# Changing a minibinder against a DUF538 family protein

A tryptophan, its broad indole ring projecting from a strand, marks a largely hydrophobic site on a DUF538 family protein from Andropogoneae. That protein is the target of a helical minibinder of 75 residues. All structures and binding outcomes here come from computation, not measurement.

Target sequence: MASSYYSLMLLLLLAATAVAEEAAAEASGGGGNATETSPPPPTAYEMLERYGFPRGILPAGVTGYELGADGAFEVYFPRACEFLLARTWLVRYEARVSGSVAAGSLTALRGISVKVLFLWLGVGEVDRAGETLSFYIGPVATSFPIDDFAESPRCRGYDAEAAASS

Starting binder: DRRAEQILQFYLGLYDTYRRGLMPEYFPELAAAFASDDAAAAFLRALFVDMLGSEEEGEALFERFLREAAERERQ

Co-folded model of the target and the binder:
């Protein structure tokens, strides 16, 4: 019956052997890119806004996306993207991010992770309720004012290349 | 401050998941990693300092986390 704070803290903070630096590189077919012959289709950022989400959910640098009639989507970046969300949370977007979108709801998300202790844990859902966004990692969530997402963040490393070309 | 509260509530949520025996279901990598005995407190304190960008705020948050976690143990 040891109920020491030490045992509990150790269980919560164990990560010495766990490596969460797993890029879930899922091979996925390209297809459905918006390579067009007429007025350009909406950007991924504009598509997000049409579903009630601020564009800052996606970092800058989207190279293409697919969106099915049922709301299933994929979004593509040149490579994995890391940045500090709301100046607080280290997040990583993989080169391919997928999920389902509906008005105010992003579900079945794959390819978005948050650094928790020593591990990258996946965000499975983002919901909007009024002016609040809630990000879920399993049953655990944290919420942000939607204004924190007014602008798309810049990926580390991408920004250096973009700045060099100005 | 809102950032500190967000961090605290998230890590207390992880603690609650552990207390309910649900870690292997939701966070199998964390459940599989639980074996270390090192300065786990130092890790979390340093993490809070890094996330908040302030030693004072990070240490205060860490102390608050310890108190609230201990309170949940006594319930």
């Amino acid at each position: 019956m040891a109920s020491s704070y030490y045992s509990l803290m150790l269980l919560l903070l164990l990560a010495a052997t766990a490596v969460a630096e797993e890029a879930a590189a899922e091979a996925s077919g390209g297809g459905g890119n918006a390579t067009e012959t007429s007025p350009p289709p909406p950007t991924a950022y504009e598509m997000l806004e049409r579903y009630g989400f601020p564009r800052g959910i996606l970092p800058a640098g989207v190279t293409g996306y697919e969106l099915g009639a049922d709301g299933a989507f994929e979004v593509y970046f040149p490579r994995a993207c890391e940045f500090l969300l709301a100046r607080t949370w280290l997040v990583r977007y993989e080169a391919r991010v997928s999920g389902s979108v509906a008005a105010g709801s992003l579900t079945a998300l794959r390819g978005i992770s948050v650094k928790v202790l020593f591990l990258w844990l996946g965000v499975g859902e983002v919901d909007r309720a009024g002016e609040t966004l809630s990000f879920y990692i399993g049953p655990v969530a944290t919420s942000f004012p939607i204004d924190d997402f007014a602008e798309s963040p810049r990926c580390r490393g991408y920004d250096a290349e973009a700045a060099a070309s100005s | 401050d809102r950032r500190a509260e967000q961090i605290l509530q998230f890590y207390l949520g992880l603690y609650d998941t552990y207390r309910r025996g649900l870690m292997p279901e939701y966070f199998p990598e964390l459940a599989a990693a639980f074996a270390s005995d090192d300065a786990a407190a130092a890790f979390l304190r340093a993490l809070f300092v890094d996330m908040l960008g302030s030693e004072e705020e990070g240490e205060a948050l860490f102390e608050r986390f310890l108190r609230e976690a201990a309170e949940r143990e006594r319930q």

At the start, the binder's Ile7, Phe10, Tyr11 and Met51 gather around that tryptophan, target Trp89. Binder Tyr26 and Phe27 cover the target's Pro139 loop, while helices 3 and 4 meet target Leu117, Phe118 and Leu119. Each trial alters the working design, the best so far, and is compared with it.

## Arg3Trp

Q: What happens with Arg3Trp, in the binder's first helix?

A: The variant underperforms in silico. Arg3 only grazes target Ala86, Arg87 and Thr88, whereas tryptophan rests against Ala86 and Phe144. The binder shifts, however, and its Arg2 leaves target Pro145. Accommodating the ring may cost more than its contacts return.

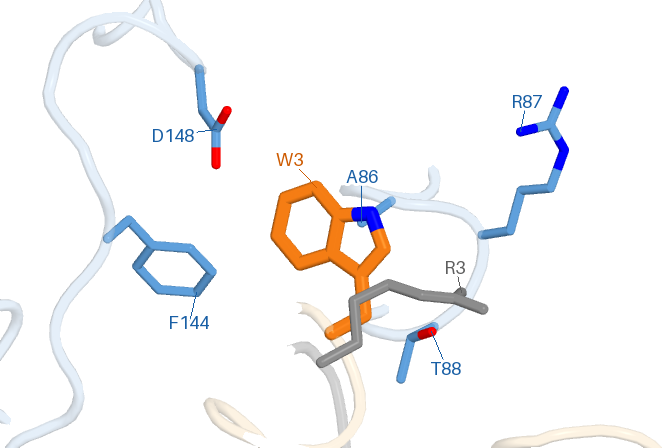
Arg3Trp, with the old side chain gray, the new one orange, and target residues including Ala86, Thr88 and Phe144 blue. Each close-up shows one of several predicted models, with close polar atoms joined by dashes; only those that persist from model to model count as bonds in the text.

## Phe10Ser

Q: How does Phe10Ser, further along helix 1, fare?

A: It gives a poorer predicted binder. Phenylalanine lies among target Trp89, Val116, Ile137, Val140 and Thr142, while serine makes only a hydrogen bond to Thr142, in a shifted pose. That bond probably cannot repay the loss of so much hydrophobic packing.

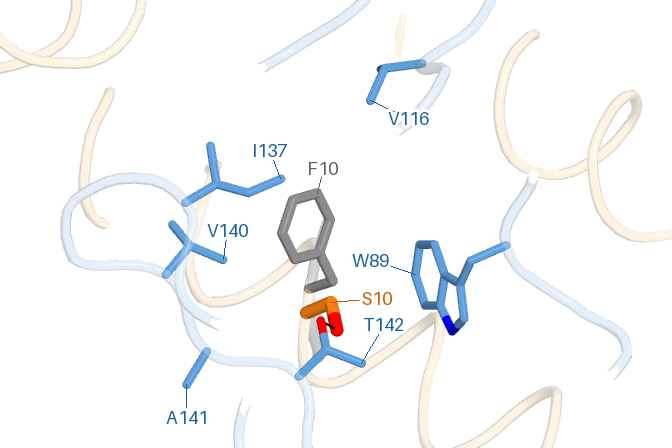
Phe10Ser among target Trp89, Val116, Ile137, Val140 and Thr142.

## Phe65Asp

Q: What comes of Phe65Asp, in helix 5?

A: By the model, binding becomes less likely. Neither residue has a lasting contact with the target, yet the pose moves and binder Ile7 parts from target Trp89. The effect appears indirect, perhaps because a charge disturbs the packing of the binder's own helices.

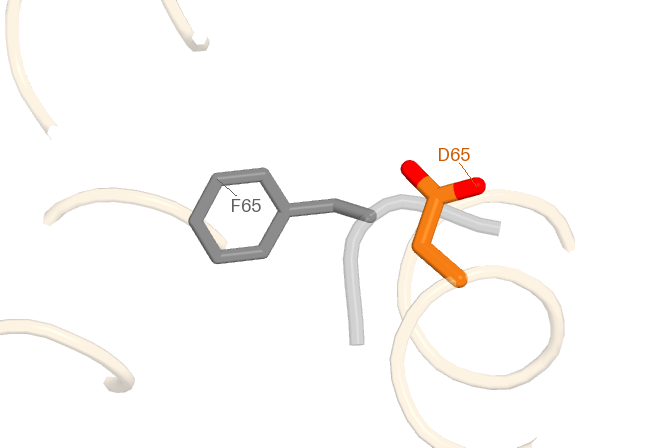
Phe65Asp, with the old binder laid onto the new pose and no target residue near enough to draw.

## Phe34Asp

Q: What does Phe34Asp do in the loop after helix 3?

A: It performs about the same in silico and is not kept. The pose shifts, but neither side chain steadily engages the target, so the change removes no stable contact of its own.

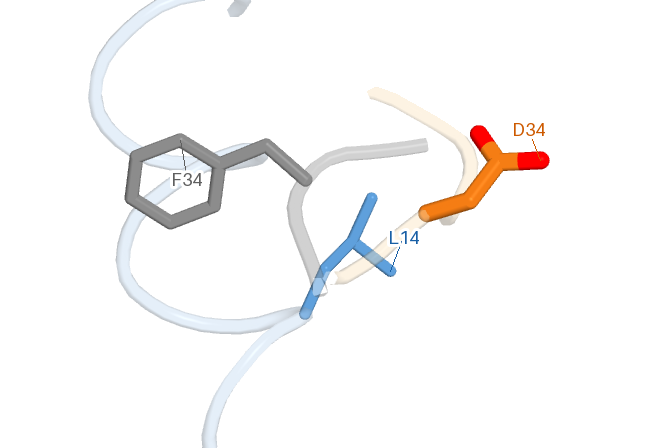
Phe34Asp near target Leu14, with the old binder laid onto the new pose.

## Gln6Val

Q: How does the design respond to Gln6Val in helix 1?

A: It becomes a poorer predicted binder. Gln6 hydrogen-bonds to the backbone of target Ser143 and lies against Phe144. The variant cannot be placed reliably, so its contacts are unknown, but valine's short, nonpolar side chain cannot make that bond, which is a plausible cause.

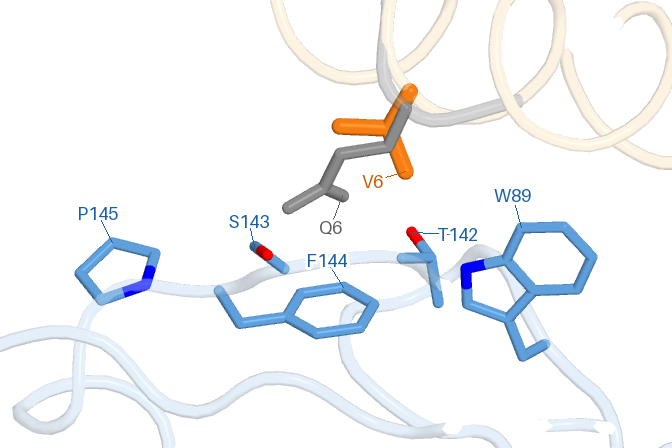
Gln6Val beside target Trp89, Thr142, Ser143 and Phe144.

## Phe27Asn

Q: What follows from Phe27Asn, in the loop between helices 2 and 3?

A: The variant is far less likely to bind, by the model. Phe27 nestles against target Leu121, Ile137, Pro139 and Val140, all nonpolar. With asparagine no dependable pose emerges, suggesting that a small polar amide is a poor match for this patch.

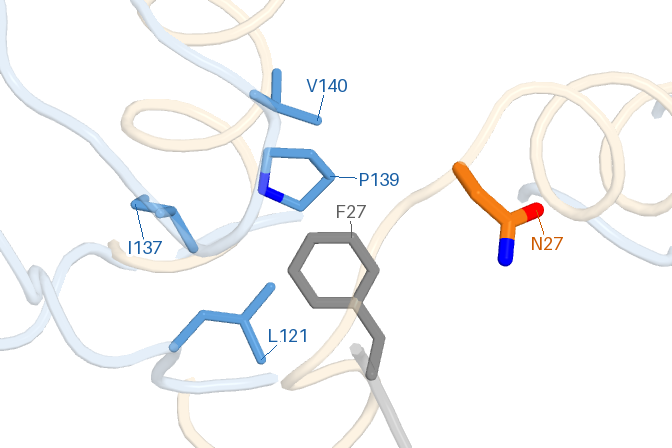
Phe27Asn laid onto the earlier pose, with target Leu121, Ile137, Pro139 and Val140.

## Leu44Phe

Q: Where does Leu44Phe, in helix 4, leave the design?

A: Predicted binding is about level, and leucine stays. Leu44 just brushes target Leu117, and phenylalanine finds no regular partner. As the pose adjusts, binder Arg3 settles on target Thr88 and binder Tyr11 leaves target Leu117, with no evident net effect.

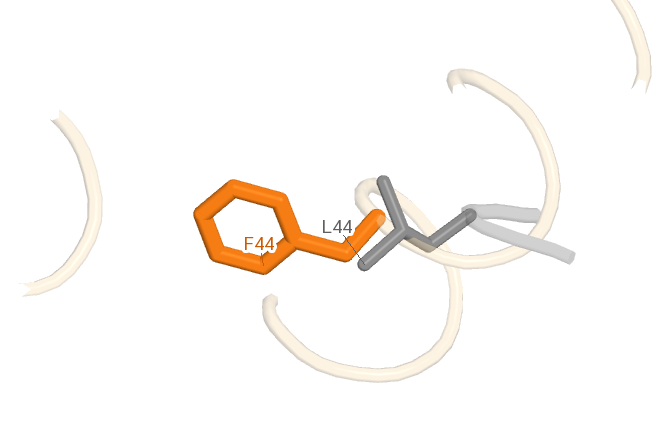
Leu44Phe, with the old binder laid onto the new pose and no target residue within drawing range.

## Leu14Trp

Q: What is the effect of Leu14Trp in the binder's helix 1?

A: In silico, it underperforms the working design. The leucine makes only glancing contact with target Val116 and Val140, and the variant's position on the target is uncertain. An indole may be too bulky here, though no reliable contacts confirm this.

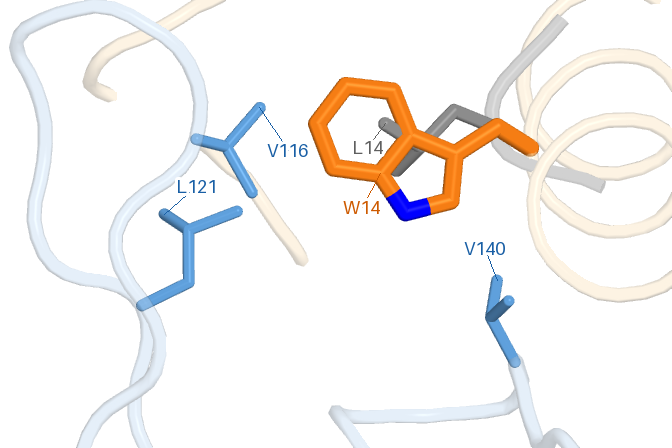
The binder's Leu14Trp change near target Val116, Leu121 and Val140.

## Tyr26Gly

Q: How does Tyr26Gly, in helix 2, turn out?

A: The result is a far poorer predicted binder. Tyr26 lies over target Gly138 and Pro139, and without it the model finds no convincing placement. Aromatic rings pair well with proline, so losing this cover probably matters, and glycine may also loosen the helix.

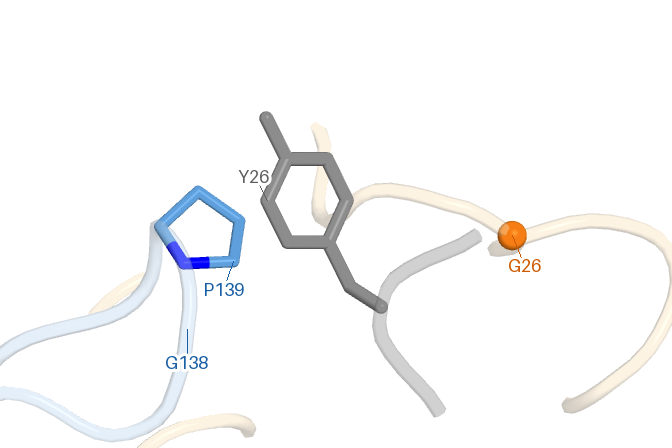
Tyr26Gly laid onto the earlier pose, beside target Gly138 and Pro139.

## Phe27Asp

Q: What if Phe27Asp puts an acid in the loop after helix 2?

A: The design underperforms by a wide margin in silico. The ring that covers target Leu121, Ile137, Pro139 and Val140 is gone, and no trustworthy pose remains. Burying a carboxylate there would presumably strip away its water with nothing offered in return.

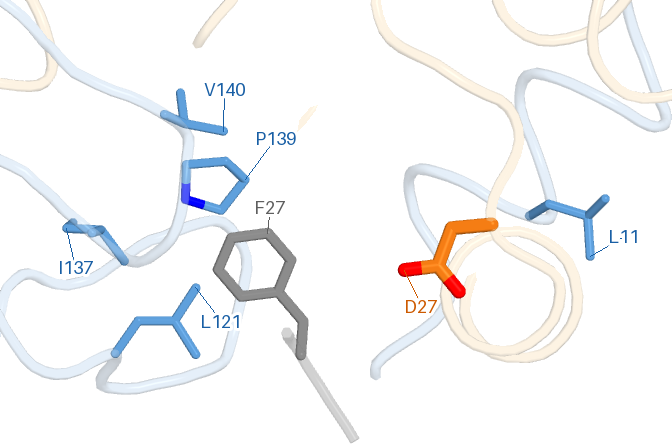
Phe27Asp laid onto the earlier pose, with target residues including Leu121, Ile137 and Val140.

## Phe27Ser

Q: And Phe27Ser, with a small, neutral side chain in that loop?

A: Binding is much less likely, by the model. Serine offers little to replace the ring's packing around target Ile137, and the pose is again unresolved. Since neutral and charged replacements both suffer, lost hydrophobic bulk is the likely common cause.

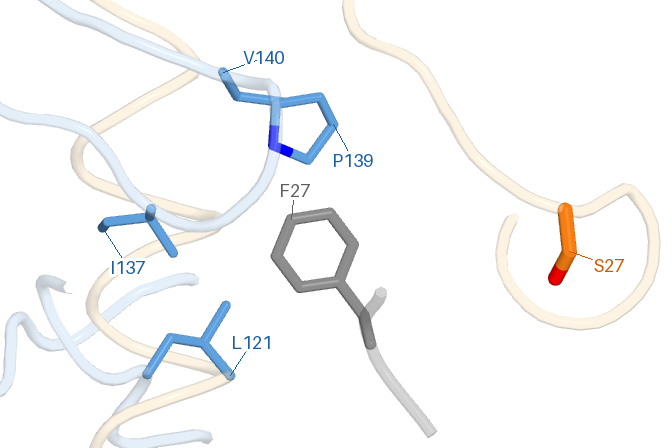
Phe27Ser laid onto the earlier pose, facing target Leu121, Ile137, Pro139 and Val140.

## Phe34Trp

Q: How does Phe34Trp, in the loop after helix 3, compare?

A: It outperforms in silico and becomes the working design. Like phenylalanine, tryptophan holds no steady contact with the target, but the binder repositions. Its Arg3 meets target Thr88, and its Phe43 and Leu47 reach target Val116. Meanwhile binder Phe10 leaves Val116, and binder Tyr11 loses its packing and backbone hydrogen bond with target Leu117. The benefit may come from this reseating, since no direct contact explains it.

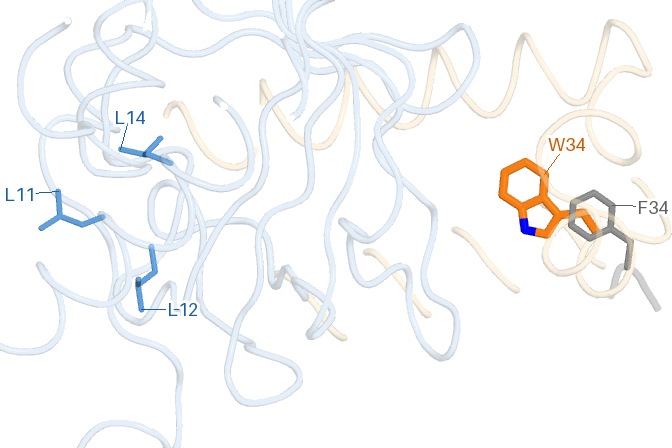
Phe34Trp near target Leu11, Leu12 and Leu14.

## Tyr11Gly

Q: With Trp34 in place, what does Tyr11Gly do in helix 1?

A: It yields a far better predicted binder and is carried forward. Tyr11 leans on target Trp89 and Val116, whereas glycine has no stable contact. Elsewhere, binder Phe10 regains target Val116, binder Gln6 meets target Thr142 and binder Ala46 reaches target Leu117, although binder Ile7 leaves Trp89. One reading is that the tyrosine keeps its neighbours from fitting closely: a side chain can touch the target and still be in the way.

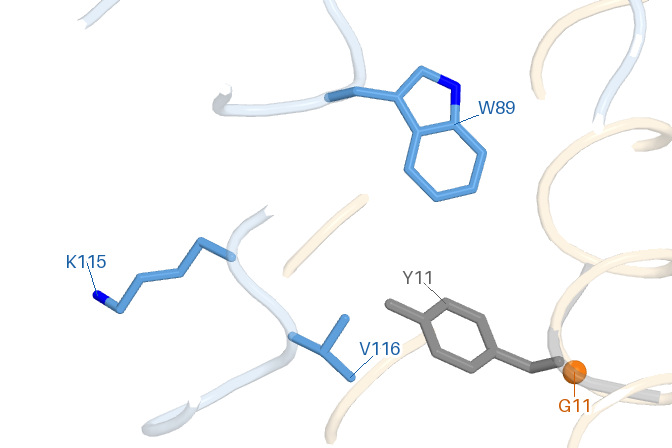
Tyr11Gly beside target Trp89, Lys115 and Val116.

## Met51Gln

Q: What results from Met51Gln in helix 4?

A: The model rates this variant less likely to bind. Methionine touches target Thr88 and Trp89, while glutamine keeps only Trp89. Thr88 also loses a hydrogen bond from binder Arg3 and contact with binder Ile7, which moves to Trp89. A flexible, nonpolar side chain seems to suit this edge better than an amide.

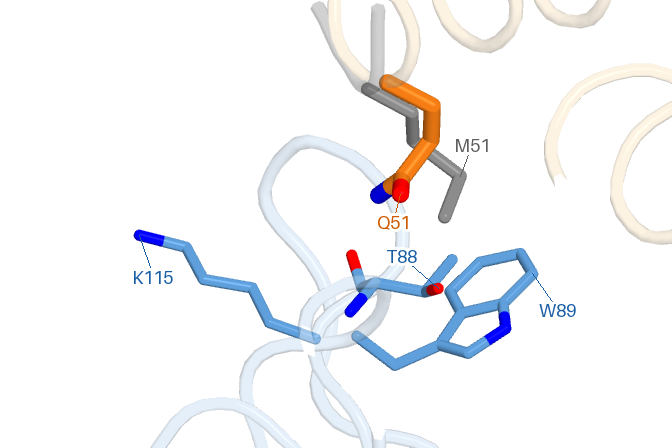
Met51Gln next to target Thr88, Trp89 and Lys115.

## Gln6Tyr

Q: How does Gln6Tyr, in helix 1, perform?

A: It underperforms in silico. Tyrosine lies against target Thr88, Trp89 and Phe144 and hydrogen-bonds to Asp148, but gives up glutamine's contact with Thr142 and its bond to the Ser143 backbone. Binder Arg3 also trades target Thr88 for the backbone of Arg87. Together with the valine trial, this suggests that the Ser143 bond is worth more than extra packing.

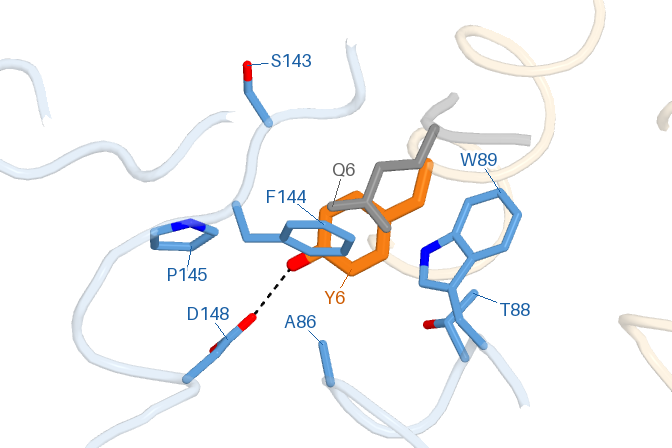
Gln6Tyr among target Thr88, Trp89, Ser143, Phe144 and Asp148.

## Phe43Met

Q: What does Phe43Met, in helix 4, mean for the design?

A: A poorer predicted binder results. Phe43 spans target Val116, Leu117 and Phe118, whereas methionine merely skims Leu117, and binder Ala46 loses that leucine too. Hydrophobicity alone appears insufficient, and the breadth of the ring probably counts.

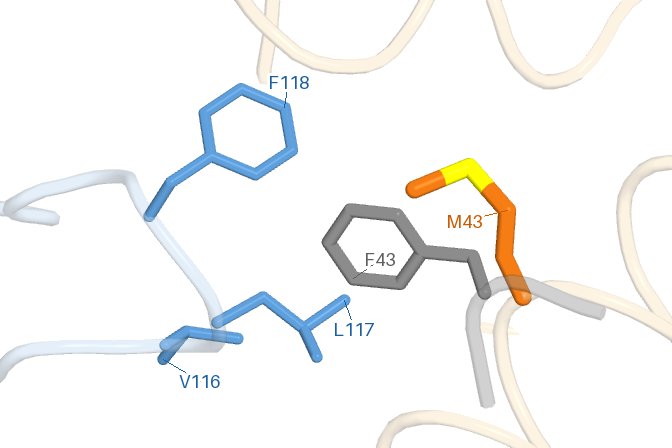
Phe43Met against target Val116, Leu117 and Phe118.

## Leu47Phe

Q: What about Leu47Phe, one turn along the same helix?

A: The variant is more likely to bind, by the model, and the change joins Trp34 and Gly11 in the working design. Leucine contacts target Val116 and Leu117, while phenylalanine bridges Val116 and Trp89. Binder Ile7 returns to Trp89, though binder Arg3 loses its hydrogen bond to target Thr88. The new ring may restore, from another helix, the aromatic packing that Tyr11 supplies in the starting design.

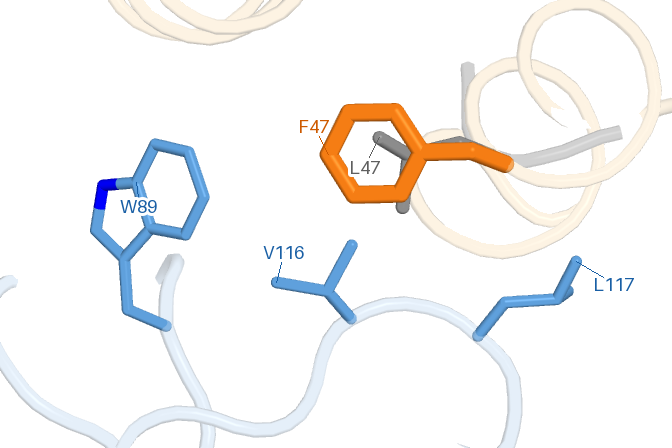
Leu47Phe with target Trp89, Val116 and Leu117.

## Phe27Ile

Q: How does Phe27Ile fare in the loop after helix 2?

A: It roughly ties in silico, so phenylalanine stays. Isoleucine retains target Leu121 and Ile137 but not Gly138, Pro139 or Val140. Binder Thr17 picks up Pro139, and binder Glu29 leaves target Leu119. The polar replacements belong to an earlier working design, but the contrast suggests that hydrophobic bulk matters more here than aromaticity.

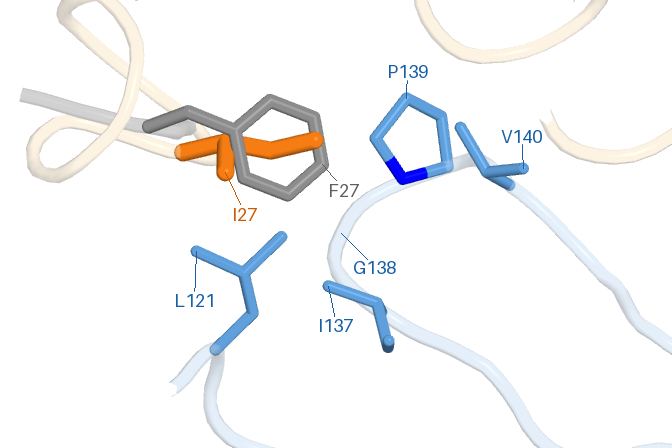
Phe27Ile beside target Leu121, Ile137, Gly138, Pro139 and Val140.

## The design with Tyr11Gly, Phe34Trp and Leu47Phe

The best design overall carries these three changes. It is a far better predicted binder than the start, and its interface is modelled with confidence.

Final binder: DRRAEQILQFGLGLYDTYRRGLMPEYFPELAAAWASDDAAAAFLRAFFVDMLGSEEEGEALFERFLREAAERERQ

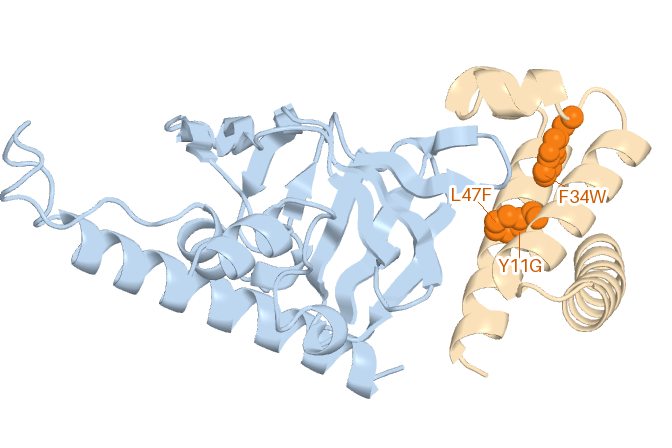
The whole final complex, with the target pale blue, the binder pale orange and the side chains that differ from the start as orange spheres.

## What this target wants from a binder

The predictions favor broad hydrophobic cover. On the binder, that means a ring at position 10 among target Trp89, Val116, Ile137 and Val140, and another at 47 bridging Trp89 and Val116. It also means phenylalanine at 43 along target Val116 to Leu119, tyrosine at 26 over target Gly138 and Pro139, and a sizeable hydrophobic residue at 27 against target Leu121 and Ile137.

Around that core, the predictions favor binder Gln6 for its bond to the target's Ser143 backbone, and binder Met51 beside target Thr88 and Trp89. Glycine is preferred to tyrosine at binder position 11, and tryptophan to phenylalanine at 34, both apparently for indirect reasons.

They argue against small polar residues at binder positions 10 and 27, removing the rings at 26 and 43, tryptophan at 3 or 14, and aspartate at 65, even though that position lies away from the interface.